# A nanobody interface on cHLP-A

The starting design is a 119-residue nanobody that rests all three CDRs, and a little framework, against a cystatin fetuin-A-type domain of antihemorrhagic factor cHLP-A from Gloydius brevicauda.

Target sequence: QLGPNMDCNTKGTKDWADIGVRYINEHKLDGYKNALNIIKIFRLLPSDGRSVIVHFKLNLLETKCHVLDPTPVENCAVRQQHNHAVEMDCNVRIIHDIATFEDEVFVKCK

Starting nanobody: ELQLVESGGGLVQAGGSLTVSCAASGFTLESLTAGWSRQAPGKERELVAAIVDDVLIVYADTVKGRFTISRDNAKNTLYLQMNSLKPEDTAMYYCAKLGVEYYRLVRYWGQGTQVTVSG

This is the structural model for those sequences.
């Protein structure tokens, strides 16, 4: 279930999206890091009075940095194939525990 | 240096009111989650109230209707207004903030301010 849409251009939405991008890049077994391009959807949904569900959909661009490269992804150049950036769309759901500040991250990319 | 400093605690009679404050330096309180937890002697720390991204406010059932959380972005300060205080509200009150460093969630806690409610 999704809550109301929120402004995708706030510091809060960017901070949550960056967490998702880090998770995606850390859980790739090989290949290149993906950089955030567009936050398409951002929603906050209360859950059980202790948790909040943060849901967002991201458009990402593949970079020239391998996932093992320590270079921060924001400093990685966008990779080109056939004169086009390589895009990936991901749905991210973070279950944020308000009491402990612990998070559980779920990602599904196409 | 990143800091959260609580103040405003003290001794108050049951039925009274008190406001505690949490001033942040080195980072903004505006994004992600900022909130209050409390811990009474011999008890586990429990959530009192939190604000998520200016949009969602959550209160523990035990304080709902009596406590109000707010944030003054210009002063970078988080507040907890506590009304109709009960002896059971006696606890150390901690400010907490979720931040981001290098694309990683980081948790910040203050050192606490004591609230004591006498019956």
């Amino acid at each position: 279930q999704l809550g109301p849409n929120m402004d995708c251009n706030t510091k809060g939405t960017k901070d949550w999206a960056d967490i998702g991008v880090r998770y995606i890049n850390e859980h790739k077994l090989d290949g290149y890091k993906n950089a955030l391009n567009i936050i398409k959807i951002f929603r906050l949904l209360p859950s059980d009075g202790r948790s909040v569900i943060v849901h967002f959909k991201l458009n990402l661009l593949e970079t020239k940095c391998h996932v093992l490269d320590p270079t921060p992804v924001e400093n990685c150049a966008v990779r080109q194939q056939h004169n086009h950036a390589v895009e990936m769309d991901c749905n991210v759901r973070i279950i944020h525990d308000i009491a402990t500040f612990e998070d559980e991250v779920f990602v599904k990319c196409k | 240096e990143l800091q959260l400093v609580e103040s405003g605690g003290g001794l108050v009679q049951a039925g009274g009111s008190l406001t505690v404050s949490c001033a942040a330096s080195g980072f903004t309180l505006e994004s992600l989650t900022a909130g209050w937890s409390r811990q009474a002697p011999g008890k586990e720390r429990e959530l009192v109230a939190a604000i998520v991204d200016d949009v969602l406010i959550v209160y523990a059932d035990t304080v709902k209707g009596r406590f109000t959380i707010s944030r003054d972005n210009a002063k970078n300060t988080l507040y907890l207004q506590m009304n109709s205080l009960k002896p059971e509200d006696t606890a150390m009150y901690y400010c907490a903030k979720l931040g981001v460093e290098y694309y990683r969630l980081v948790r910040y806690w203050g050192q606490g301010t004591q609230v004591t409610v006498s019956g």

Numbering is sequential along each chain and follows no antibody scheme. CDR1 and CDR3 meet the target helix carrying D15, W16, I19 and R22, while CDR2 covers target L44, P46 and I98. Binder T33, A96, L98 and R107 gather around target F101. All structures and effects described here are computed from models of the interface, not measured. Each trial mutates the parent, meaning the best design so far.

## Around target F101 and W16

Trial 1 makes R107M in CDR3, where the arginine lies against target F101 and hydrogen-bonds to its backbone. The mutation is predicted to weaken binding and is dropped. The complex cannot be modelled reliably, but methionine's side chain cannot donate that hydrogen bond, which may explain the loss.

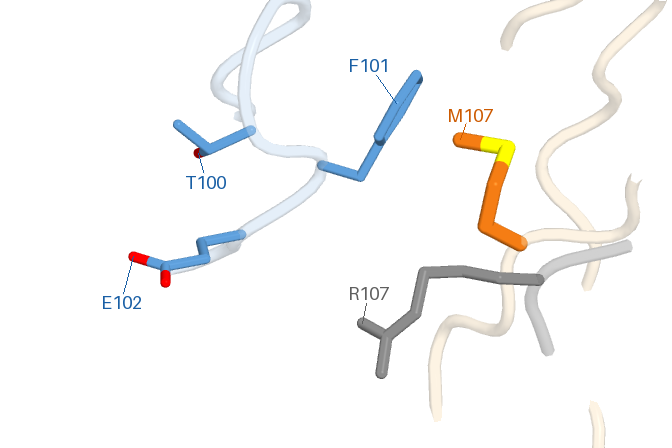
R107M beside target T100, F101 and E102, with the old side chain gray, the new one orange and target residues blue. The close-ups each come from a single predicted structure, whose polar contacts are dashed; the discussion ignores those that don't recur across predictions.

Trial 2 is T33W/Y102W. In CDR1, T33 touches target H96 and F101 and hydrogen-bonds to the histidine, while Y102 in CDR3 only grazes target R22. The pair is predicted to be damaging, so the parent stays. No dependable placement emerges; tryptophan may be too large for position 33, though either mutation could be responsible.

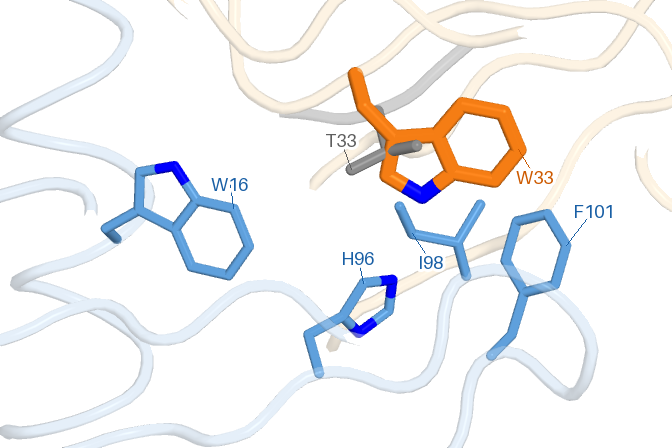
T33W with target W16, H96, I98 and F101.

In trial 3, D53N alters a CDR2 aspartate that hydrogen-bonds to target W16 and leans on L44. Predicted binding is essentially unchanged, and the mutation is not kept. Asparagine preserves the hydrogen bond and packs against target G12, W16 and F42, with mixed gains and losses elsewhere. The negative charge seems dispensable.

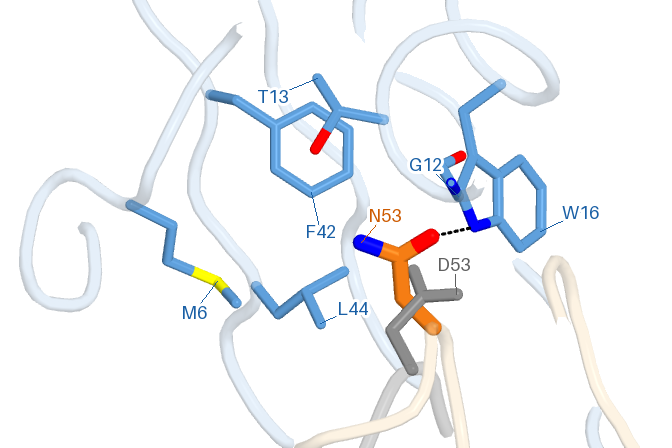
D53N among target M6, G12, T13, W16, F42 and L44.

Trial 4, L32H/Y102S, replaces the CDR1 leucine lying on target D15 and W16, along with the peripheral tyrosine. It is predicted to weaken binding greatly and is discarded. There is no trustworthy model to inspect. A polar histidine may be a poor substitute for leucine against the tryptophan ring, but its effect is not isolated.

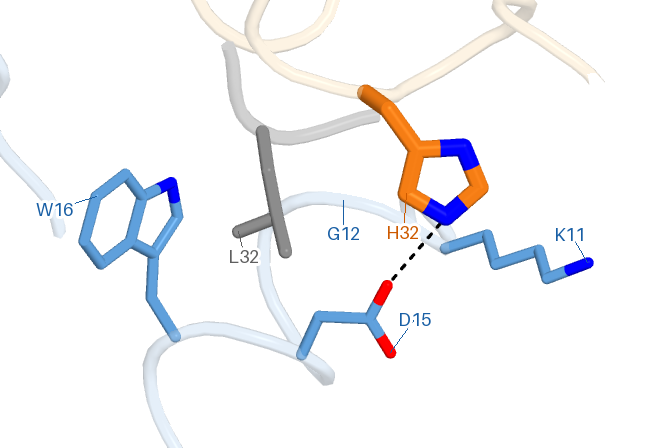
L32H with target K11, G12, D15 and W16.

Trial 5 makes L98F/L105Y in CDR3. L98 contacts target H96 and F101, and L105 contacts target I19 and D103. Together the mutations are predicted to strengthen binding, and this becomes the parent. F98 keeps the leucine's partners and also reaches target W16 and I19, while Y105 stays on I19. The larger ring at 98 plausibly fills the space between helix and strands, outweighing losses such as binder Y103's hydrogen bond to target E74, although the credit belongs to the pair.

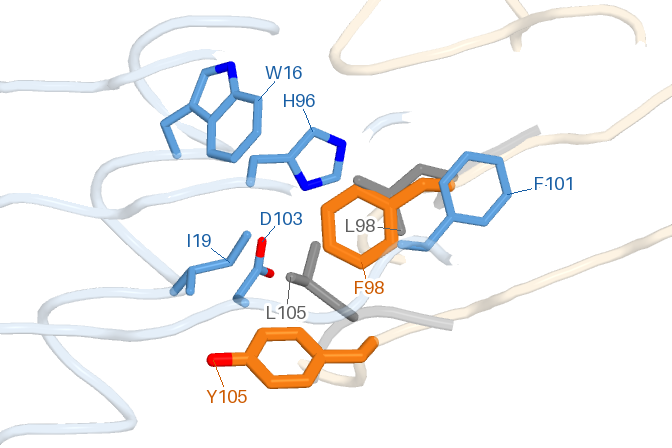
L98F/L105Y with target W16, I19, H96, F101 and D103.

## CDR2 and the flanking loops

Trial 6 introduces V55Y where the parent's valine touches target L2. It is predicted to be tolerated without benefit, so valine remains. The tyrosine rests on target M6 instead, apparently exchanging one peripheral hydrophobic contact for another.

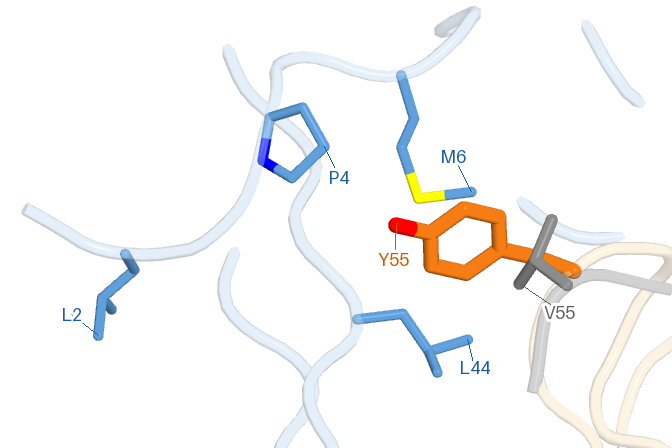
V55Y near target L2, P4, M6 and L44.

Trial 7 is V52L/R107F. Binder V52 sits against L44 and the target's own V52, and binder R107 still holds the backbone of target F101. The combination is predicted to be severely damaging and is not kept. Without a credible pose the cause is uncertain: leucine may crowd a snug site, and phenylalanine, like methionine, lacks arginine's charge and hydrogen-bond donors.

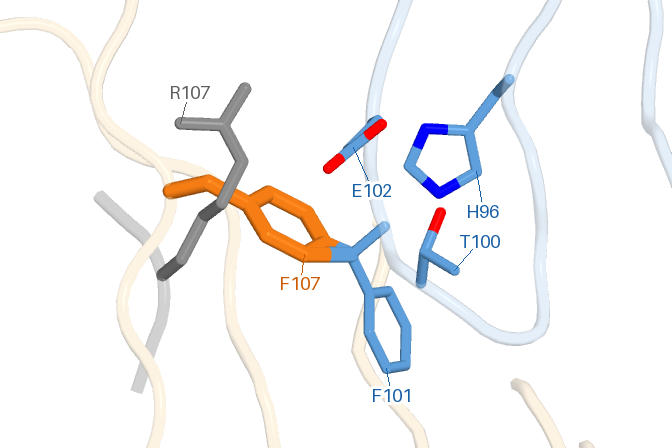
R107F with target H96, T100, F101 and E102.

Trial 8, R104K, changes a CDR3 arginine that now only brushes target R22. Predicted binding holds level, and the parent stands. Lysine is just as marginal a neighbour of R22 and keeps the same charge, which probably explains the indifference.

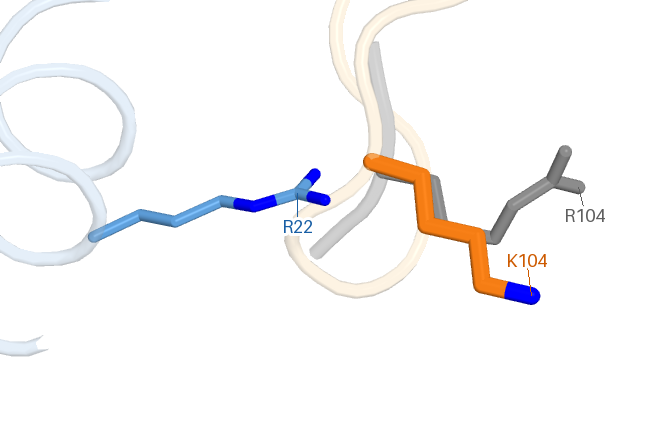
R104K beside target R22.

Trial 9 makes D53G, removing the side chain that hydrogen-bonds to target W16 and touches L44. This is predicted to be slightly advantageous and is carried forward. Glycine hardly reaches either residue, and binder T28 and S31 lose their packing against target K11, so the contacts do not explain the gain. Backbone freedom might, since asparagine also removes the charge yet brings no benefit.

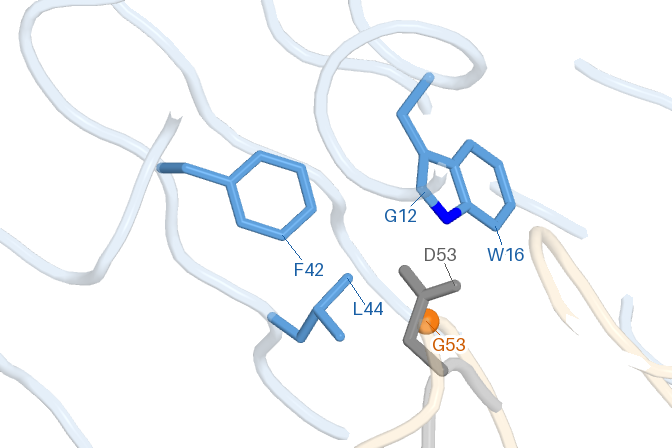
D53G with target G12, W16, F42 and L44.

In trial 10, S31T/L56F alters the CDR1 serine that hydrogen-bonds to target D15 and the CDR2 leucine covering target L44, P46 and V52. Binding is predicted to weaken sharply, and both mutations are dropped. The binder's position is unresolved. Either the added methyl or the larger ring could disturb a close fit.

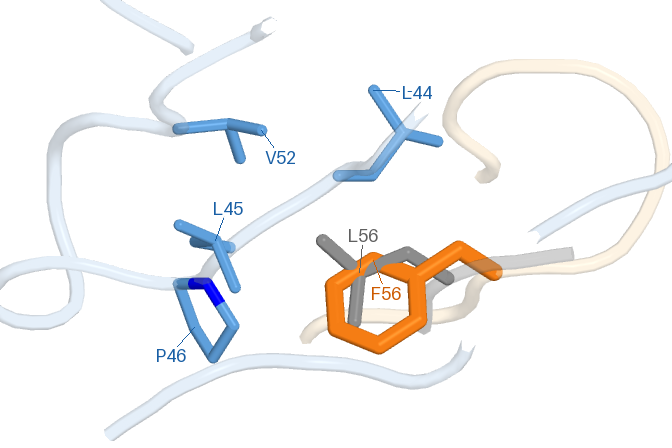
L56F with target L44, L45, P46 and V52.

## CDR1 and CDR3 between helix and strands

Trial 11 is G99S/R107K. Binder G99 has no lasting contact with the target, while R107 has its packing and backbone hydrogen bond at target F101. The pair is predicted to strengthen binding and becomes the parent. S99 likewise finds no steady partner. K107 stays on F101 and trades the hydrogen bond for a salt bridge with target E102, while binder F98 loses target W16. The salt bridge is a likely contributor and fits the poor showing of uncharged residues at 107, though serine could help by shaping the loop.

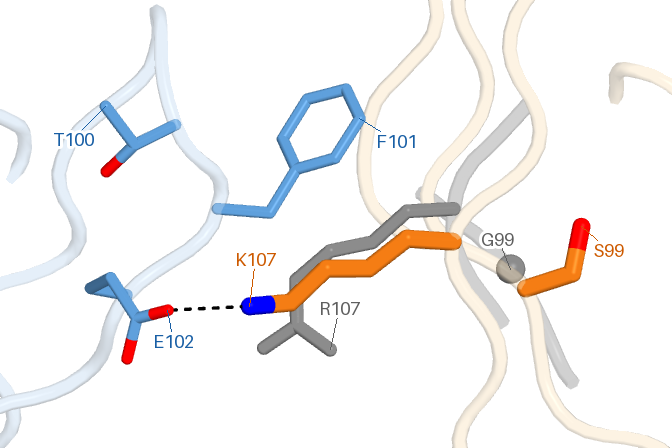
G99S/R107K with target T100, F101 and E102.

Trial 12 makes T33V/Y102G. T33 hydrogen-bonds to target H96 and touches F101, whereas Y102 has no persistent partner. A slight strengthening is predicted, and both mutations are kept. V33 gives up the hydrogen bond and packs against target W16 and F101; G102 stays out of steady contact, and binder Y103 gains a hydrogen bond to target N75. Valine, nonpolar and about threonine's size, may suit these aromatic surroundings, although glycine may also let CDR3 settle differently.

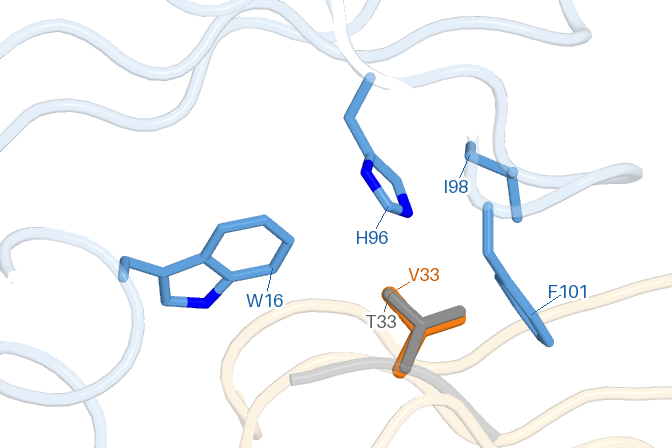
T33V with target W16, H96, I98 and F101.

Trial 13, S31R/K97I, replaces the serine bonded to target D15 and a CDR3 lysine that skims target F101. It is predicted to be damaging, leaving the parent in place. R31 forms a salt bridge with D15, and binder E30 gains one with target K11, but binder V52 loses target W16, V52 and I98. The new charge pairs apparently fail to repay the lost hydrophobic packing; which mutation causes that shift is unclear.

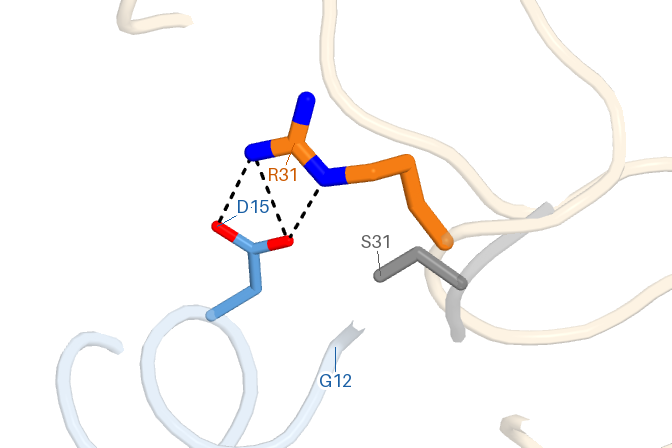
S31R with target G12 and D15.

Trial 14 is V33F/K97L, changing the valine against target W16 and F101 and the same lightly engaged lysine. A large loss of binding is predicted, and neither mutation is retained. No reliable arrangement is found. Crowding at 33 would agree with the tryptophan trial, but both variants lacking K97 also fare worse, so that lysine may matter.

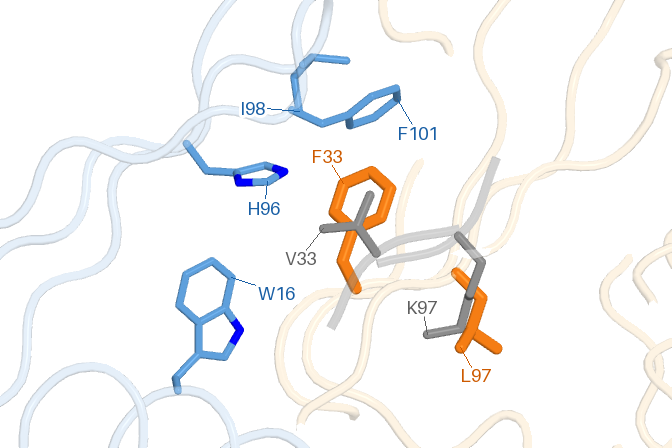
V33F/K97L with target W16, H96, I98 and F101.

Trial 15 makes F98M/Y103V. F98 contacts target I19, H96 and F101. Y103 lies on target P72 and E74, hydrogen-bonds to N75 and makes a backbone hydrogen bond with R22. The pair is predicted to weaken binding greatly and is rejected. M98 no longer reaches I19, and V103 keeps only the R22 bond and P72. Both smaller residues surrender contacts, suggesting that the reach of one or both rings is important.

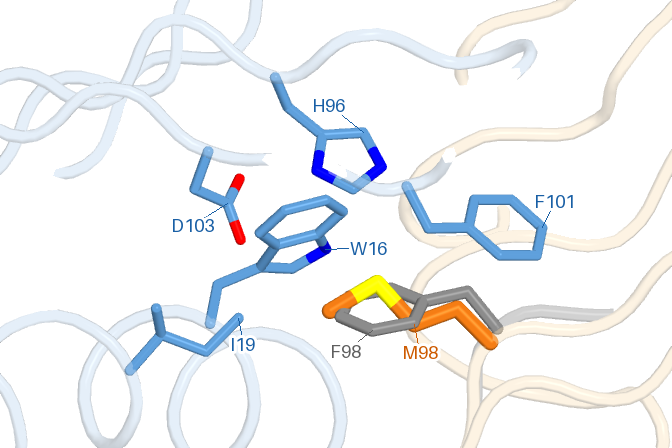
F98M with target W16, I19, H96, F101 and D103.

## The interface as a whole

The best design comes from trial 12 and carries T33V/D53G/L98F/G99S/Y102G/L105Y/R107K. It is predicted to bind far better than the start, with a confidently modelled interface.

Final nanobody: ELQLVESGGGLVQAGGSLTVSCAASGFTLESLVAGWSRQAPGKERELVAAIVGDVLIVYADTVKGRFTISRDNAKNTLYLQMNSLKPEDTAMYYCAKFSVEGYRYVKYWGQGTQVTVSG

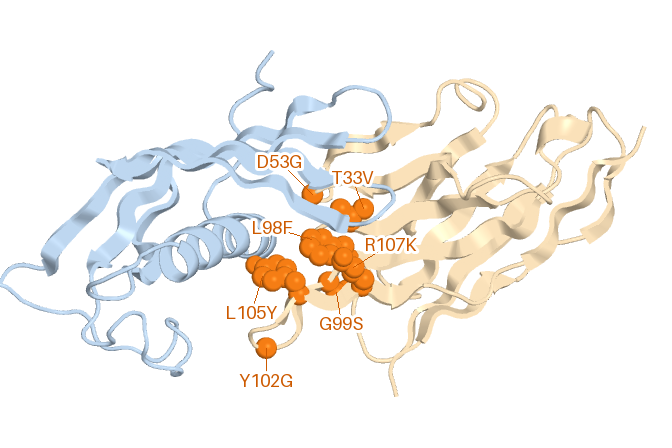
The final complex, with the target pale blue, the binder pale orange and side chains that differ from the start as orange spheres.

The predictions favor a closely fitted hydrophobic centre over target W16, I19, H96 and F101, supplied by binder L32, a compact V33 and an aromatic F98. Binder V52 and L56 extend that surface over target L44. Around it they favor a small hydrogen-bonding residue at 31 for target D15, a lysine at 107 for target E102, and tyrosines at 103 and 105. The first tyrosine reaches the target's P72–N75 loop, and the second lies along the helix in the final model, hydrogen-bonding to the backbone of target D15 and I19.

Binder positions 53, 55 and 104 allow some variation, with a slight preference for glycine at 53. The clearest thing to avoid is a hydrophobic residue at 107. Paired mutations also argue, less decisively, against large rings at 33, extra bulk at 31, 52 or 56, a polar residue at 32, replacing K97, and shrinking 98 and 103.